Variants of an antibody Fv against a DUF4367 domain-containing protein

A tyrosine on a strand, with a phenylalanine and an aspartate close by, marks the site examined here on the DUF4367 domain-containing protein of Faecalibacterium. Nothing is measured: the structures are predicted, and each effect on binding is a computed judgement of the modelled interface.

Target sequence: IEMQLTYQMDGEPLEQLPNGYSDHYVPDGFERDYERGYDNEISFLHAYVDANDKSIFYYVDCSVIQDYGQIETFDNEHTVYERIKVGTADATLGTNNSGGRTGYVLVWEKDGISHTIIGKISREELLRIAESIS

Starting Fv: VH: EVQLVQSGAEVKKPGESLKISCKGSGYTDTNYFTGWVRQMPGKGLEWMGIILPYYSYTRYSPSFQGQVTISADKSITTAYLQWSSLKASDTAMYYCARSRFRIGLQYWGQGTLVTVSS VL: DIVMTQTPLSSPVTLGQPASISCRSSQSLLNREGKNALSWLQQRPGQPPRLLIYDASNRFSGVPDRFSGSGAGTDFTLKISRVEAEDVGVYYCMQGVRLRRTFGGGTKVEIK

Predicted complex (target, then binder):
């Protein structure tokens, strides 16, 4: 069972991410893992690992939407979803309590850019990261 | 040493279901993505999709969306590729690969040959 | 999608002589850290693919130094300085700019 999301096109697609577009807040105790992920003009995936427990990590994944027919899928068996806001944007938050530590997935689209944050961080820290993306 | 071992060759008829597996060893790190690649007889490589096993986050290529299901077990060491109803056009070699995004597809399984014929 | 175009489709080479394979992408593969997200894969007959080159020019562990990659932006080259019998196979470029990868059509290297 999977939850599916699709993107709607509201105008001309972006050619690249805005200059300097990134997450700008990193919770205390997390370090960027440069061996994982990627960062380029049209997309990035930034990986962060807890300095004291390598099993605790999160990703920030942002991409210019180029294929508005593409469907992204997410776990629906162990994850409960709700609608929330990131700033003025509508977002979907998934909560997974099946492991020892609660994990989240947060997904939203704004201004032709798709955003996904996945990880074992508090809901409060997740939202601070999301609101820092500009 | 990281190794990916795939399940054995399959001979099936159209309309049958199938689930093939890719088991990793030598890593317990959930930061790797596992991808699936199709190679039709005599053809090149085609990206099918990828999974982050811990959260079951998947992303499919458009031509495979709705055609297959990519999943992983709870231990995150085994990824699966699954059809609910096989077609003759699904006859191909299927590879799993483990991905570090910057390094590309650094570890590959040995392949699973799937043959679908009447 | 980012389209990857390889040339030539087939490269028959005399043993011990060089081979050169070209890959062109429909969009720049240069990232904001100054690295090109282009990989080269080798598939020997009857075997799974293996990684040769990542980030356009870095050899993966265990890959002989006769393999070298170069290029930037949209144009990339894989060179084999002296082709050996074990180098027979199909070579693919692959972009790593997006989570959804795309491959070139492949170049078959064979001994003539």
């Amino acid at each position: 069972i999977e939850m599916q999301l699709t993107y709607q096109m509201d105008g001309e697609p972006l050619e690249q991410l805005p200059n300097g577009y990134s997450d700008h807040y990193v919770p205390d105790g997390f370090e960027r893992d440069y061996e994982r992920g990627y960062d380029n003009e049209i997309s990035f995936l930034h990986a962060y690992v807890d300095a004291n427990d390598k099993s605790i990590f999160y990703y920030v994944d942002c991409s210019v939407i180029q294929d508005y027919g593409q469907i992204e899928t997410f776990d629906n068996e162990h994850t409960v979803y709700e609608r929330i806001k990131v700033g003025t944007a509508d977002a979907t938050l998934g909560t997974n309590n099946s492991g020892g530590r609660t994990g989240y997935v947060l997904v939203w689209e704004k201004d032709g850019i798709s955003h996904t944050i996945i990880g074992k961080i508090s809901r409060e820290e997740l939202l601070r990261i999301a609101e820092s993306i500009s | 040493e990281v190794q990916l071992v795939q399940s054995g060759a399959e001979v099936k008829k159209p309309g049958e279901s199938l689930k093939i597996s890719c088991k990793g060893s030598g890593y317990t790190d959930t930061n790797y993505f596992t991808g699936w690649v199709r190679q039709m007889p005599g053809k090149g490589l085609e990206w099918m999709g990828i999974i982050l096993p811990y959260y079951s986050y998947t992303r499919y290529s458009p031509s495979f969306q709705g055609q297959v299901t990519i999943s992983a077990d709870k231990s995150i060491t085994t990824a699966y590729l699954q059809w609910s109803s096989l077609k003759a056009s699904d006859t191909a070699m299927y590879y799993c690969a483990r991905s570090r995004f910057r390094i590309g597809l650094q570890y590959w399984g040995q392949g699973t040959l799937v043959t679908v014929s009447s | 999608d980012i389209v990857m175009t390889q040339t030539p489709l087939s490269s028959p080479v005399t043993l011990g002589q060089p081979a050169s394979i070209s890959c062109r992408s429909s969009q720049s593969l240069l990232n904001r850290e100054g690295k090109n997200a282009l990989s080269w894969l080798q598939q020997r007959p009857g075997q799974p693919p293996r990684l040769l080159i990542y980030d356009a020019s870095n050899r993966f562990s265990g890959v002989p130094d006769r393999f070298s990659g170069s290029g930037a932006g949209t144009d990339f080259t894989l060179k084999i300085s002296r082709v050996e019998a074990e180098d027979v196979g199909v070579y693919y470029c692959m972009q790593g700019v997006r989570l959804r990868r795309t491959f070139g059509g492949g170049t078959k290297v064979e001994i003539k």

Numbering is sequential along each chain and follows no antibody scheme. Each variant is built on the running best, initially the starting design.

The first variant carries VH T58D in CDR-H2. The starting design cannot be placed reliably on the target, so what Thr58 touches is unknown. Relative to the running best, T58D makes the predicted interaction weaker. This variant has no dependable placement either, leaving the decline unexplained, and Thr58 stays.

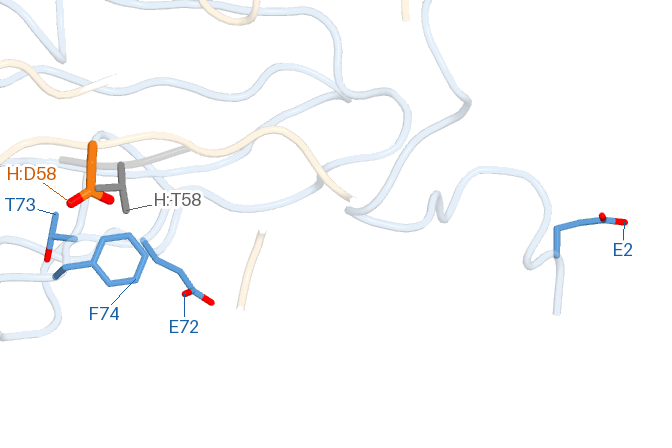
VH T58D with target Glu2, Glu72, Thr73 and Phe74; close-ups show the old side chain in gray, the new one in orange and target residues in blue. Dashes in these pictures mark polar contacts in a single prediction; the discussion ignores those that don't recur across predictions.

VL E33P replaces a CDR-L1 glutamate whose contacts are likewise unknown. When it is introduced into the running best, modelled binding declines. No contacts can be assigned to the proline, though it removes a charge and a backbone NH and may constrain the loop. VL Glu33 is kept.

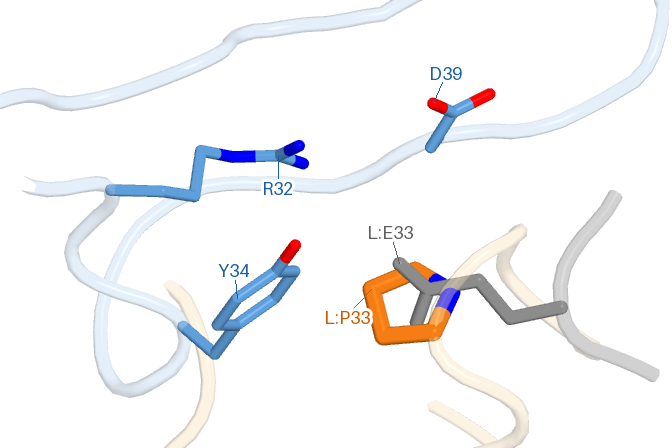
VL E33P with target Arg32, Tyr34 and Asp39.

VH F101M in CDR-H3 comes together with VL R98N in CDR-L3, again with no trustworthy contacts for the old residues. Predicted affinity after the pair stands above that of the running best. The Fv now takes a defined position, with VH Met101 against target Gly37 and VL Asn98 against target Tyr38. Neither replacement can be credited alone, and both are carried forward.

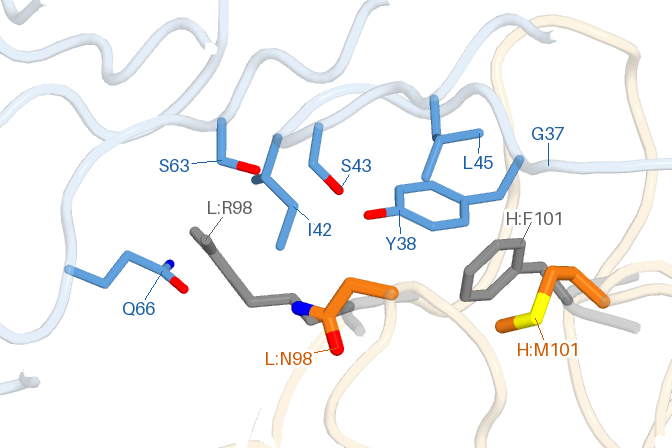
VH F101M and VL R98N with target residues including Gly37, Tyr38, Ile42 and Leu45.

The next variant combines VH Y55R in CDR-H2 with VL R32V in CDR-L1. VH Tyr55 rests on target Gly103, Ile118, Gly119 and Lys120. VL Arg32 lies against target Asp39 and Asn40, forms a salt bridge and a backbone hydrogen bond with Asp39, and bonds to the backbone of target Tyr21. If both replacements were made, binding would probably be severely compromised. The Fv no longer has a reliable position. Losing the aromatic ring, the arginine's polar network or both could be responsible, and neither replacement is kept.

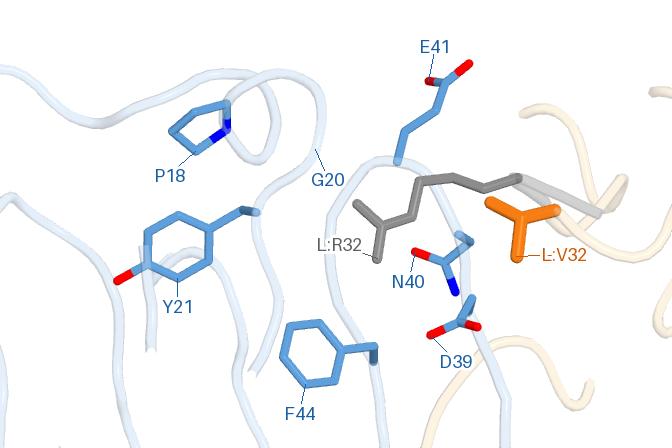
VL R32V with target residues including Tyr21, Asp39 and Asn40.

VH Y55V changes only the tyrosine that covers target Gly103 and Ile118 through Lys120. Relative to the running best, it makes the computed interaction neither clearly stronger nor weaker. Valine reaches just target Ile118, which suggests that a small hydrophobic contact can substitute for the tyrosine's broader one. The running best keeps Tyr55.

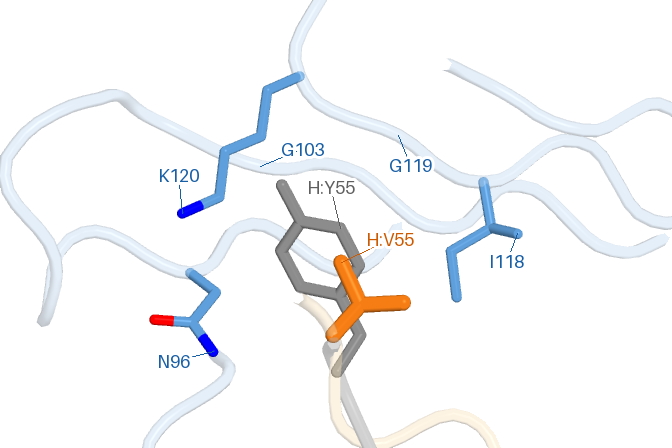
VH Y55V with target Asn96, Gly103, Ile118, Gly119 and Lys120.

VL R32Q replaces the arginine that engages target Tyr21, Asp39 and Asn40. When it enters the running best, predicted binding declines, and the placement of the Fv becomes uncertain. Glutamine can hydrogen-bond but, like valine, cannot form a salt bridge, so arginine's charge and reach probably matter here. VL Arg32 stays.

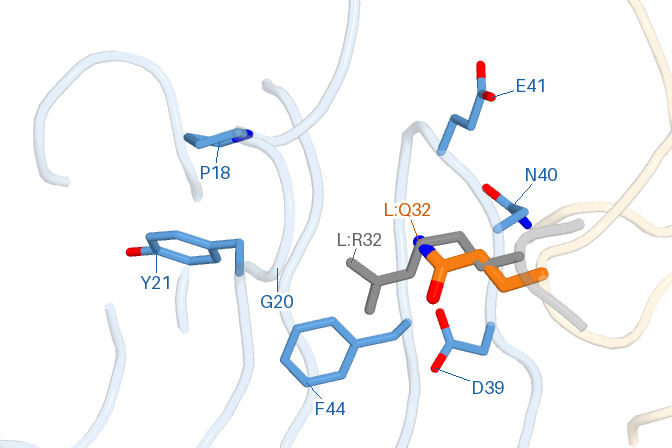
VL R32Q with target residues including Tyr21, Asp39 and Asn40.

VH Y55F removes the hydroxyl from the ring lying on target Gly103, Ile118, Gly119 and Lys120. Expected affinity after Y55F stands above that of the running best. Phenylalanine contacts target Thr79, Asn96, Gly103, Tyr104, Val105 and Ile118, and its backbone bonds to that of target Asp75. Nearby, VH Tyr54 gains contact with target Ile118 and Gly119, and VH Tyr57 hydrogen-bonds to target Glu72. A ring with no hydroxyl to satisfy probably settles better into this patch while covering more than valine can. Y55F is carried forward.

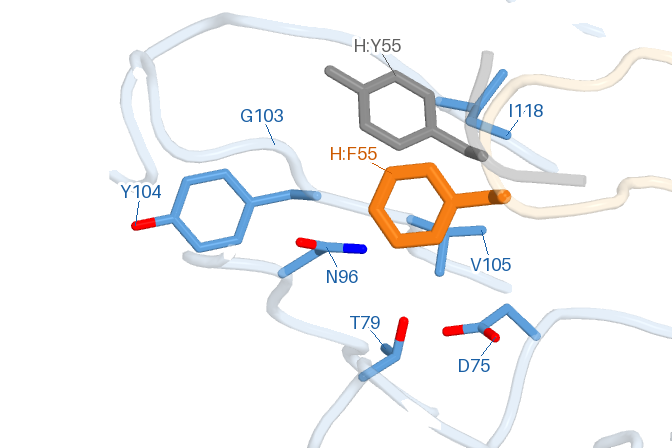
VH Y55F with target residues including Asp75, Gly103, Tyr104 and Ile118.

VH S56E alters a CDR-H2 serine that sits against target Asp75. If it were made, binding would probably be compromised. The glutamate only grazes target Thr73, and the losses include the VH Tyr57 hydrogen bond to target Glu72 and the VH Arg59 salt bridge to target Asp61. A longer, negative side chain seems ill suited to this acidic stretch, and Ser56 remains.

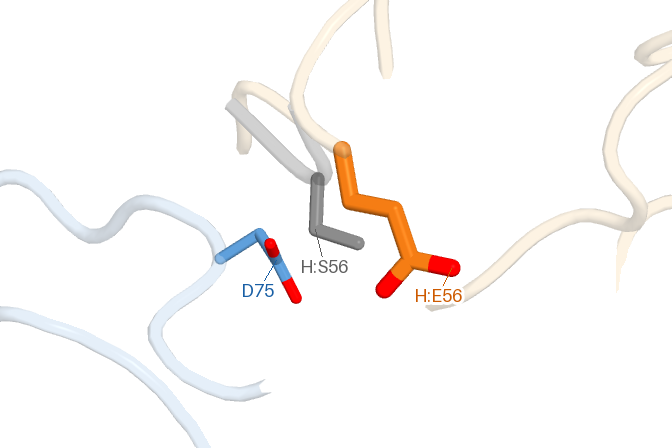
VH S56E with target Asp75.

VH T58Y replaces a threonine whose backbone, in the running best, hydrogen-bonds to target Thr73. Relative to that design, T58Y weakens the modelled interaction. Tyrosine leans on target Thr73 and Phe74 without those bonds, and VH Phe55 loses its backbone bond to target Asp75. The bulky ring may disturb the pairing of CDR-H2 with this strand. Thr58 is retained.

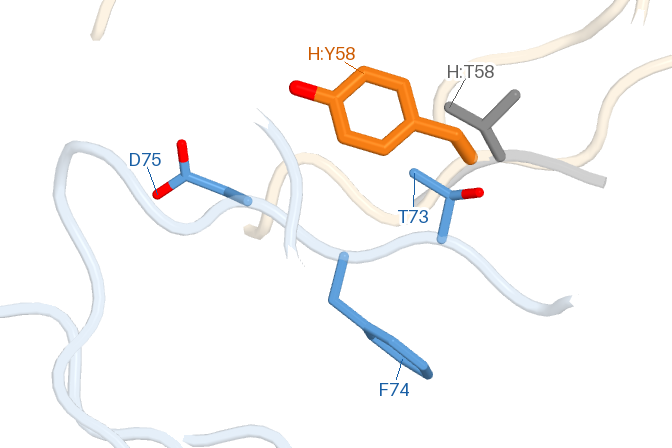
VH T58Y with target Thr73, Phe74 and Asp75.

VH Y54F in CDR-H2 is paired with VH R100K in CDR-H3. Tyr54 contacts target Phe57, Ile118, Gly119 and Lys120, while Arg100 forms a salt bridge with target Glu35 and lies against the like-charged target Arg36. When both are introduced into the running best, computed binding declines. Phenylalanine keeps the tyrosine's partners and lysine keeps the salt bridge, but packing against Arg36 goes, as does a bond from the VH Asn31 backbone to that residue. A looser fit around Arg36 may contribute, though the replacements cannot be judged separately. Both are dropped.

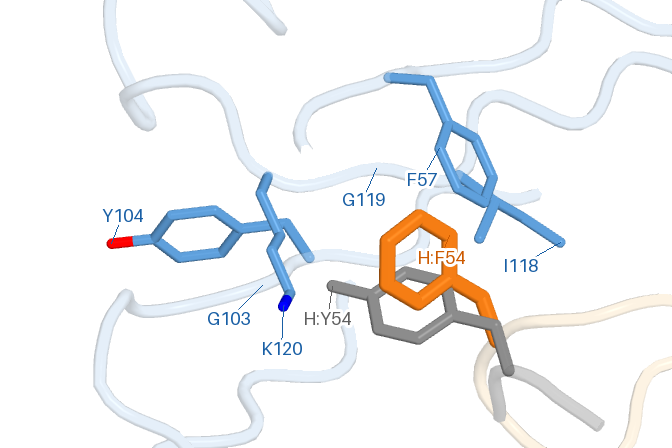
VH Y54F with target residues including Phe57, Ile118, Gly119 and Lys120.

Another variant joins VH Y54E with VH M101F. Tyr54 lies on target Phe57 and Ile118 through Lys120, and Met101 on target Gly37 and Tyr38. Predicted affinity after these replacements stands above that of the running best. VH Glu54 still touches target Phe57 and Lys120 and adds a salt bridge to the lysine. VH Phe101, the starting residue restored, spreads over target Arg36, Gly37, Tyr38 and Leu45. Charge pairing, wider aromatic packing or both could explain the gain, and both replacements are carried forward.

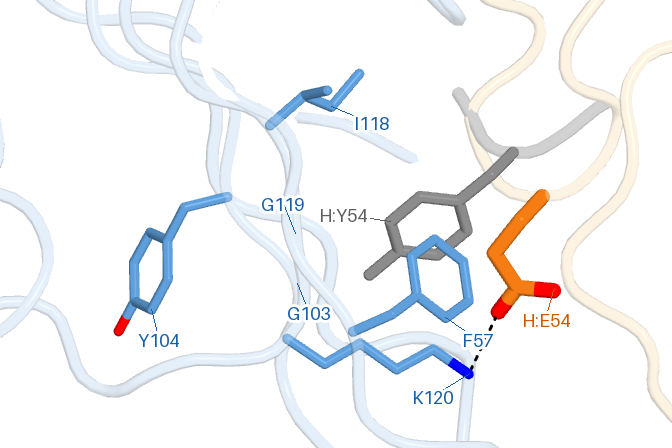
VH Y54E with target residues including Phe57, Ile118, Gly119 and Lys120.

VL N98R returns the starting arginine to CDR-L3, where asparagine rests on target Tyr38. If it were made, binding would probably be improved. The arginine forms a salt bridge with target Glu41 and lies against target Ile42, so its length and charge appear to suit this loop. N98R joins the running best.

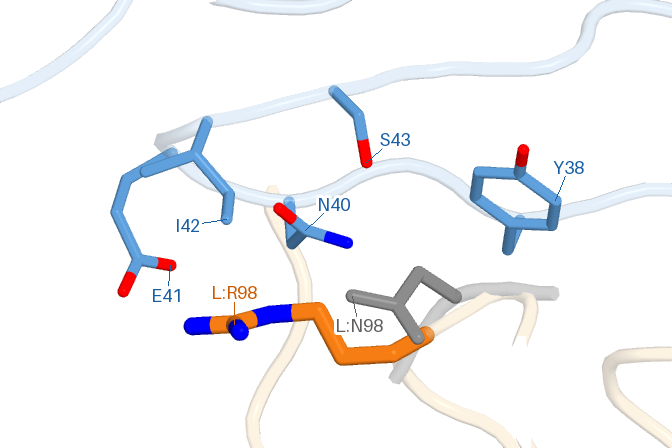
VL N98R with target residues including Tyr38, Glu41 and Ile42.

VH T30D changes a CDR-H1 threonine that only brushes target Phe57 and Lys120. Relative to the running best, it makes the predicted interaction much weaker. Aspartate finds no lasting partner, and the Fv shifts. VH Asp29 leaves target Lys54 and Ser55, and VH Asn31 loses its bond to target Arg36. Another carboxylate beside VH Asp29 may unsettle the loop. Thr30 stays.

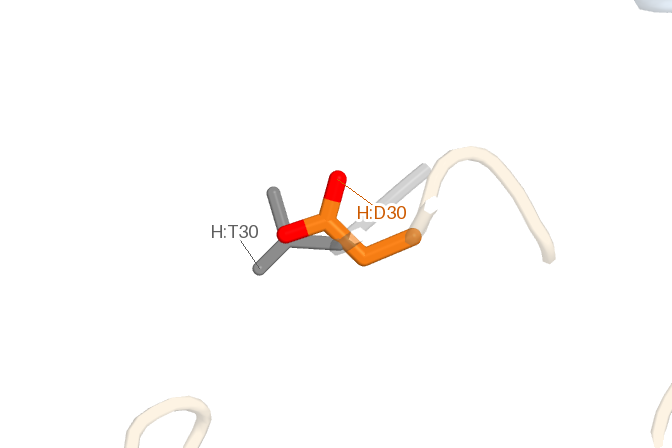
VH T30D, with the old binder laid onto the new pose and no target residue near enough to draw.

VL R101F replaces a CDR-L3 arginine that has no consistent contact with the target. When it is introduced into the running best, modelled binding declines. Phenylalanine has no regular partner either, but the VL Val97 backbone loses its bond to target Asn40, and VH Asp29 loses its packing. The effect is presumably indirect, perhaps through loop shape, and the arginine is kept.

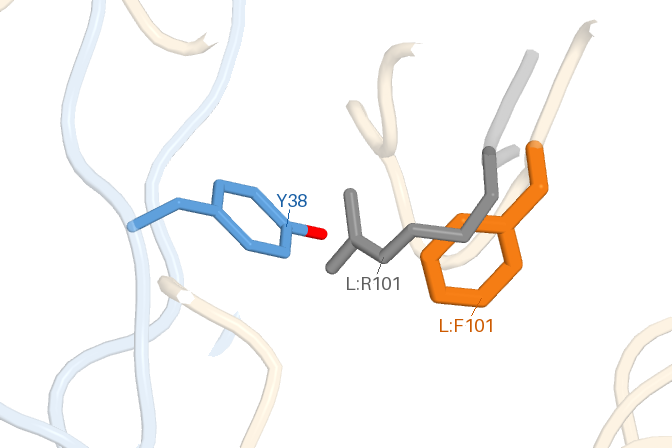
VL R101F with target Tyr38.

VH S99N alters a CDR-H3 serine that also lacks a persistent target contact. Computed affinity after S99N stands below that of the running best. Asparagine does not engage the target, while CDR-H1 contacts rearrange and VH Asn31 no longer rests against target Tyr59. Direct contacts offer no explanation, though the larger side chain may nudge the neighbouring loop. Ser99 remains.

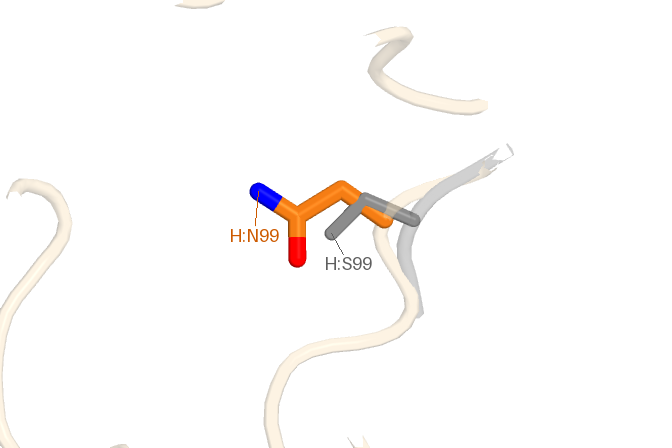
VH S99N, with no target residue near enough to draw.

VH F33Y adds a hydroxyl to the CDR-H1 ring that presses on target Tyr59. If it were made, binding would probably be severely compromised. The new tyrosine hardly reaches Tyr59, and VH Asn31 also loses its packing there. The hydroxyl may be hard to fit or to solvate in this spot. Phe33 is retained.

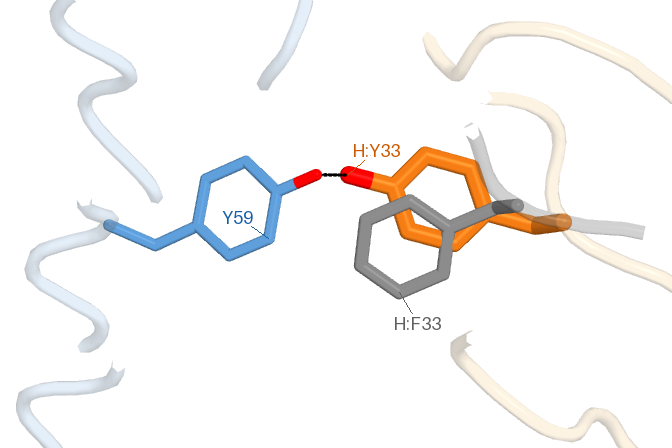
VH F33Y with target Tyr59.

The overall best is the variant produced by VL N98R, with a confidently modelled interface and predicted binding far better than the start's. Since VH Phe101 and VL Arg98 are both restored, it differs from the start only by VH Y54E and Y55F.

Final Fv: VH: EVQLVQSGAEVKKPGESLKISCKGSGYTDTNYFTGWVRQMPGKGLEWMGIILPEFSYTRYSPSFQGQVTISADKSITTAYLQWSSLKASDTAMYYCARSRFRIGLQYWGQGTLVTVSS VL: DIVMTQTPLSSPVTLGQPASISCRSSQSLLNREGKNALSWLQQRPGQPPRLLIYDASNRFSGVPDRFSGSGAGTDFTLKISRVEAEDVGVYYCMQGVRLRRTFGGGTKVEIK

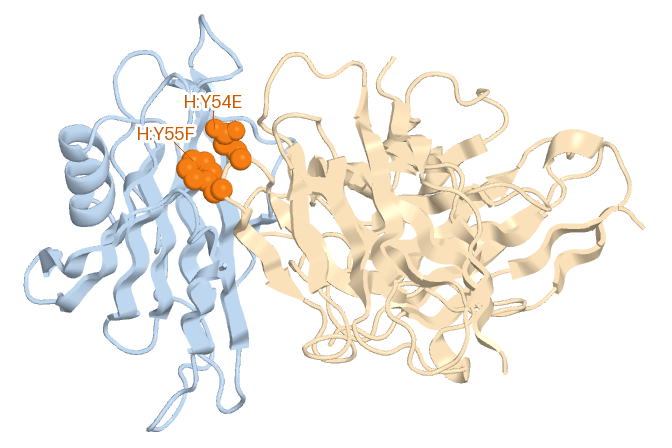
The final complex, with the target in pale blue, the binder in pale orange and side chains that differ from the start as orange spheres.

Against this target, the predictions favor a CDR-H2 that combines nonpolar packing with backbone pairing. Phenylalanine does best of the residues tried at VH 55, covering target Phe57, Gly103, Ile118 and Gly119, while the backbones of VH Phe55 and Thr58 bond to target Asp75 and Thr73. Phenylalanine is also preferred at VH 33, against target Tyr59. VH Glu54 beside target Lys120 and VH Phe101 over target Gly37, Tyr38 and Leu45 are favored as a pair.

The predictions also favor arginines facing the target's acids: VL Arg32 at target Asp39 and VL Arg98 at target Glu41. The final model adds salt bridges from VH Arg59 to target Asp61 and Glu72, VH Arg100 to target Glu35, and VL Glu33 to target Arg32.

They disfavor acids at VH 30, 56 and 58, tyrosine at VH 33 and 58, proline at VL 33 and loss of the charge at VL 32. VH Thr30, VH Ser99 and VL Arg101 touch the target little or not at all, yet the replacement tried at each lowers predicted binding, so such positions should not be assumed free to change.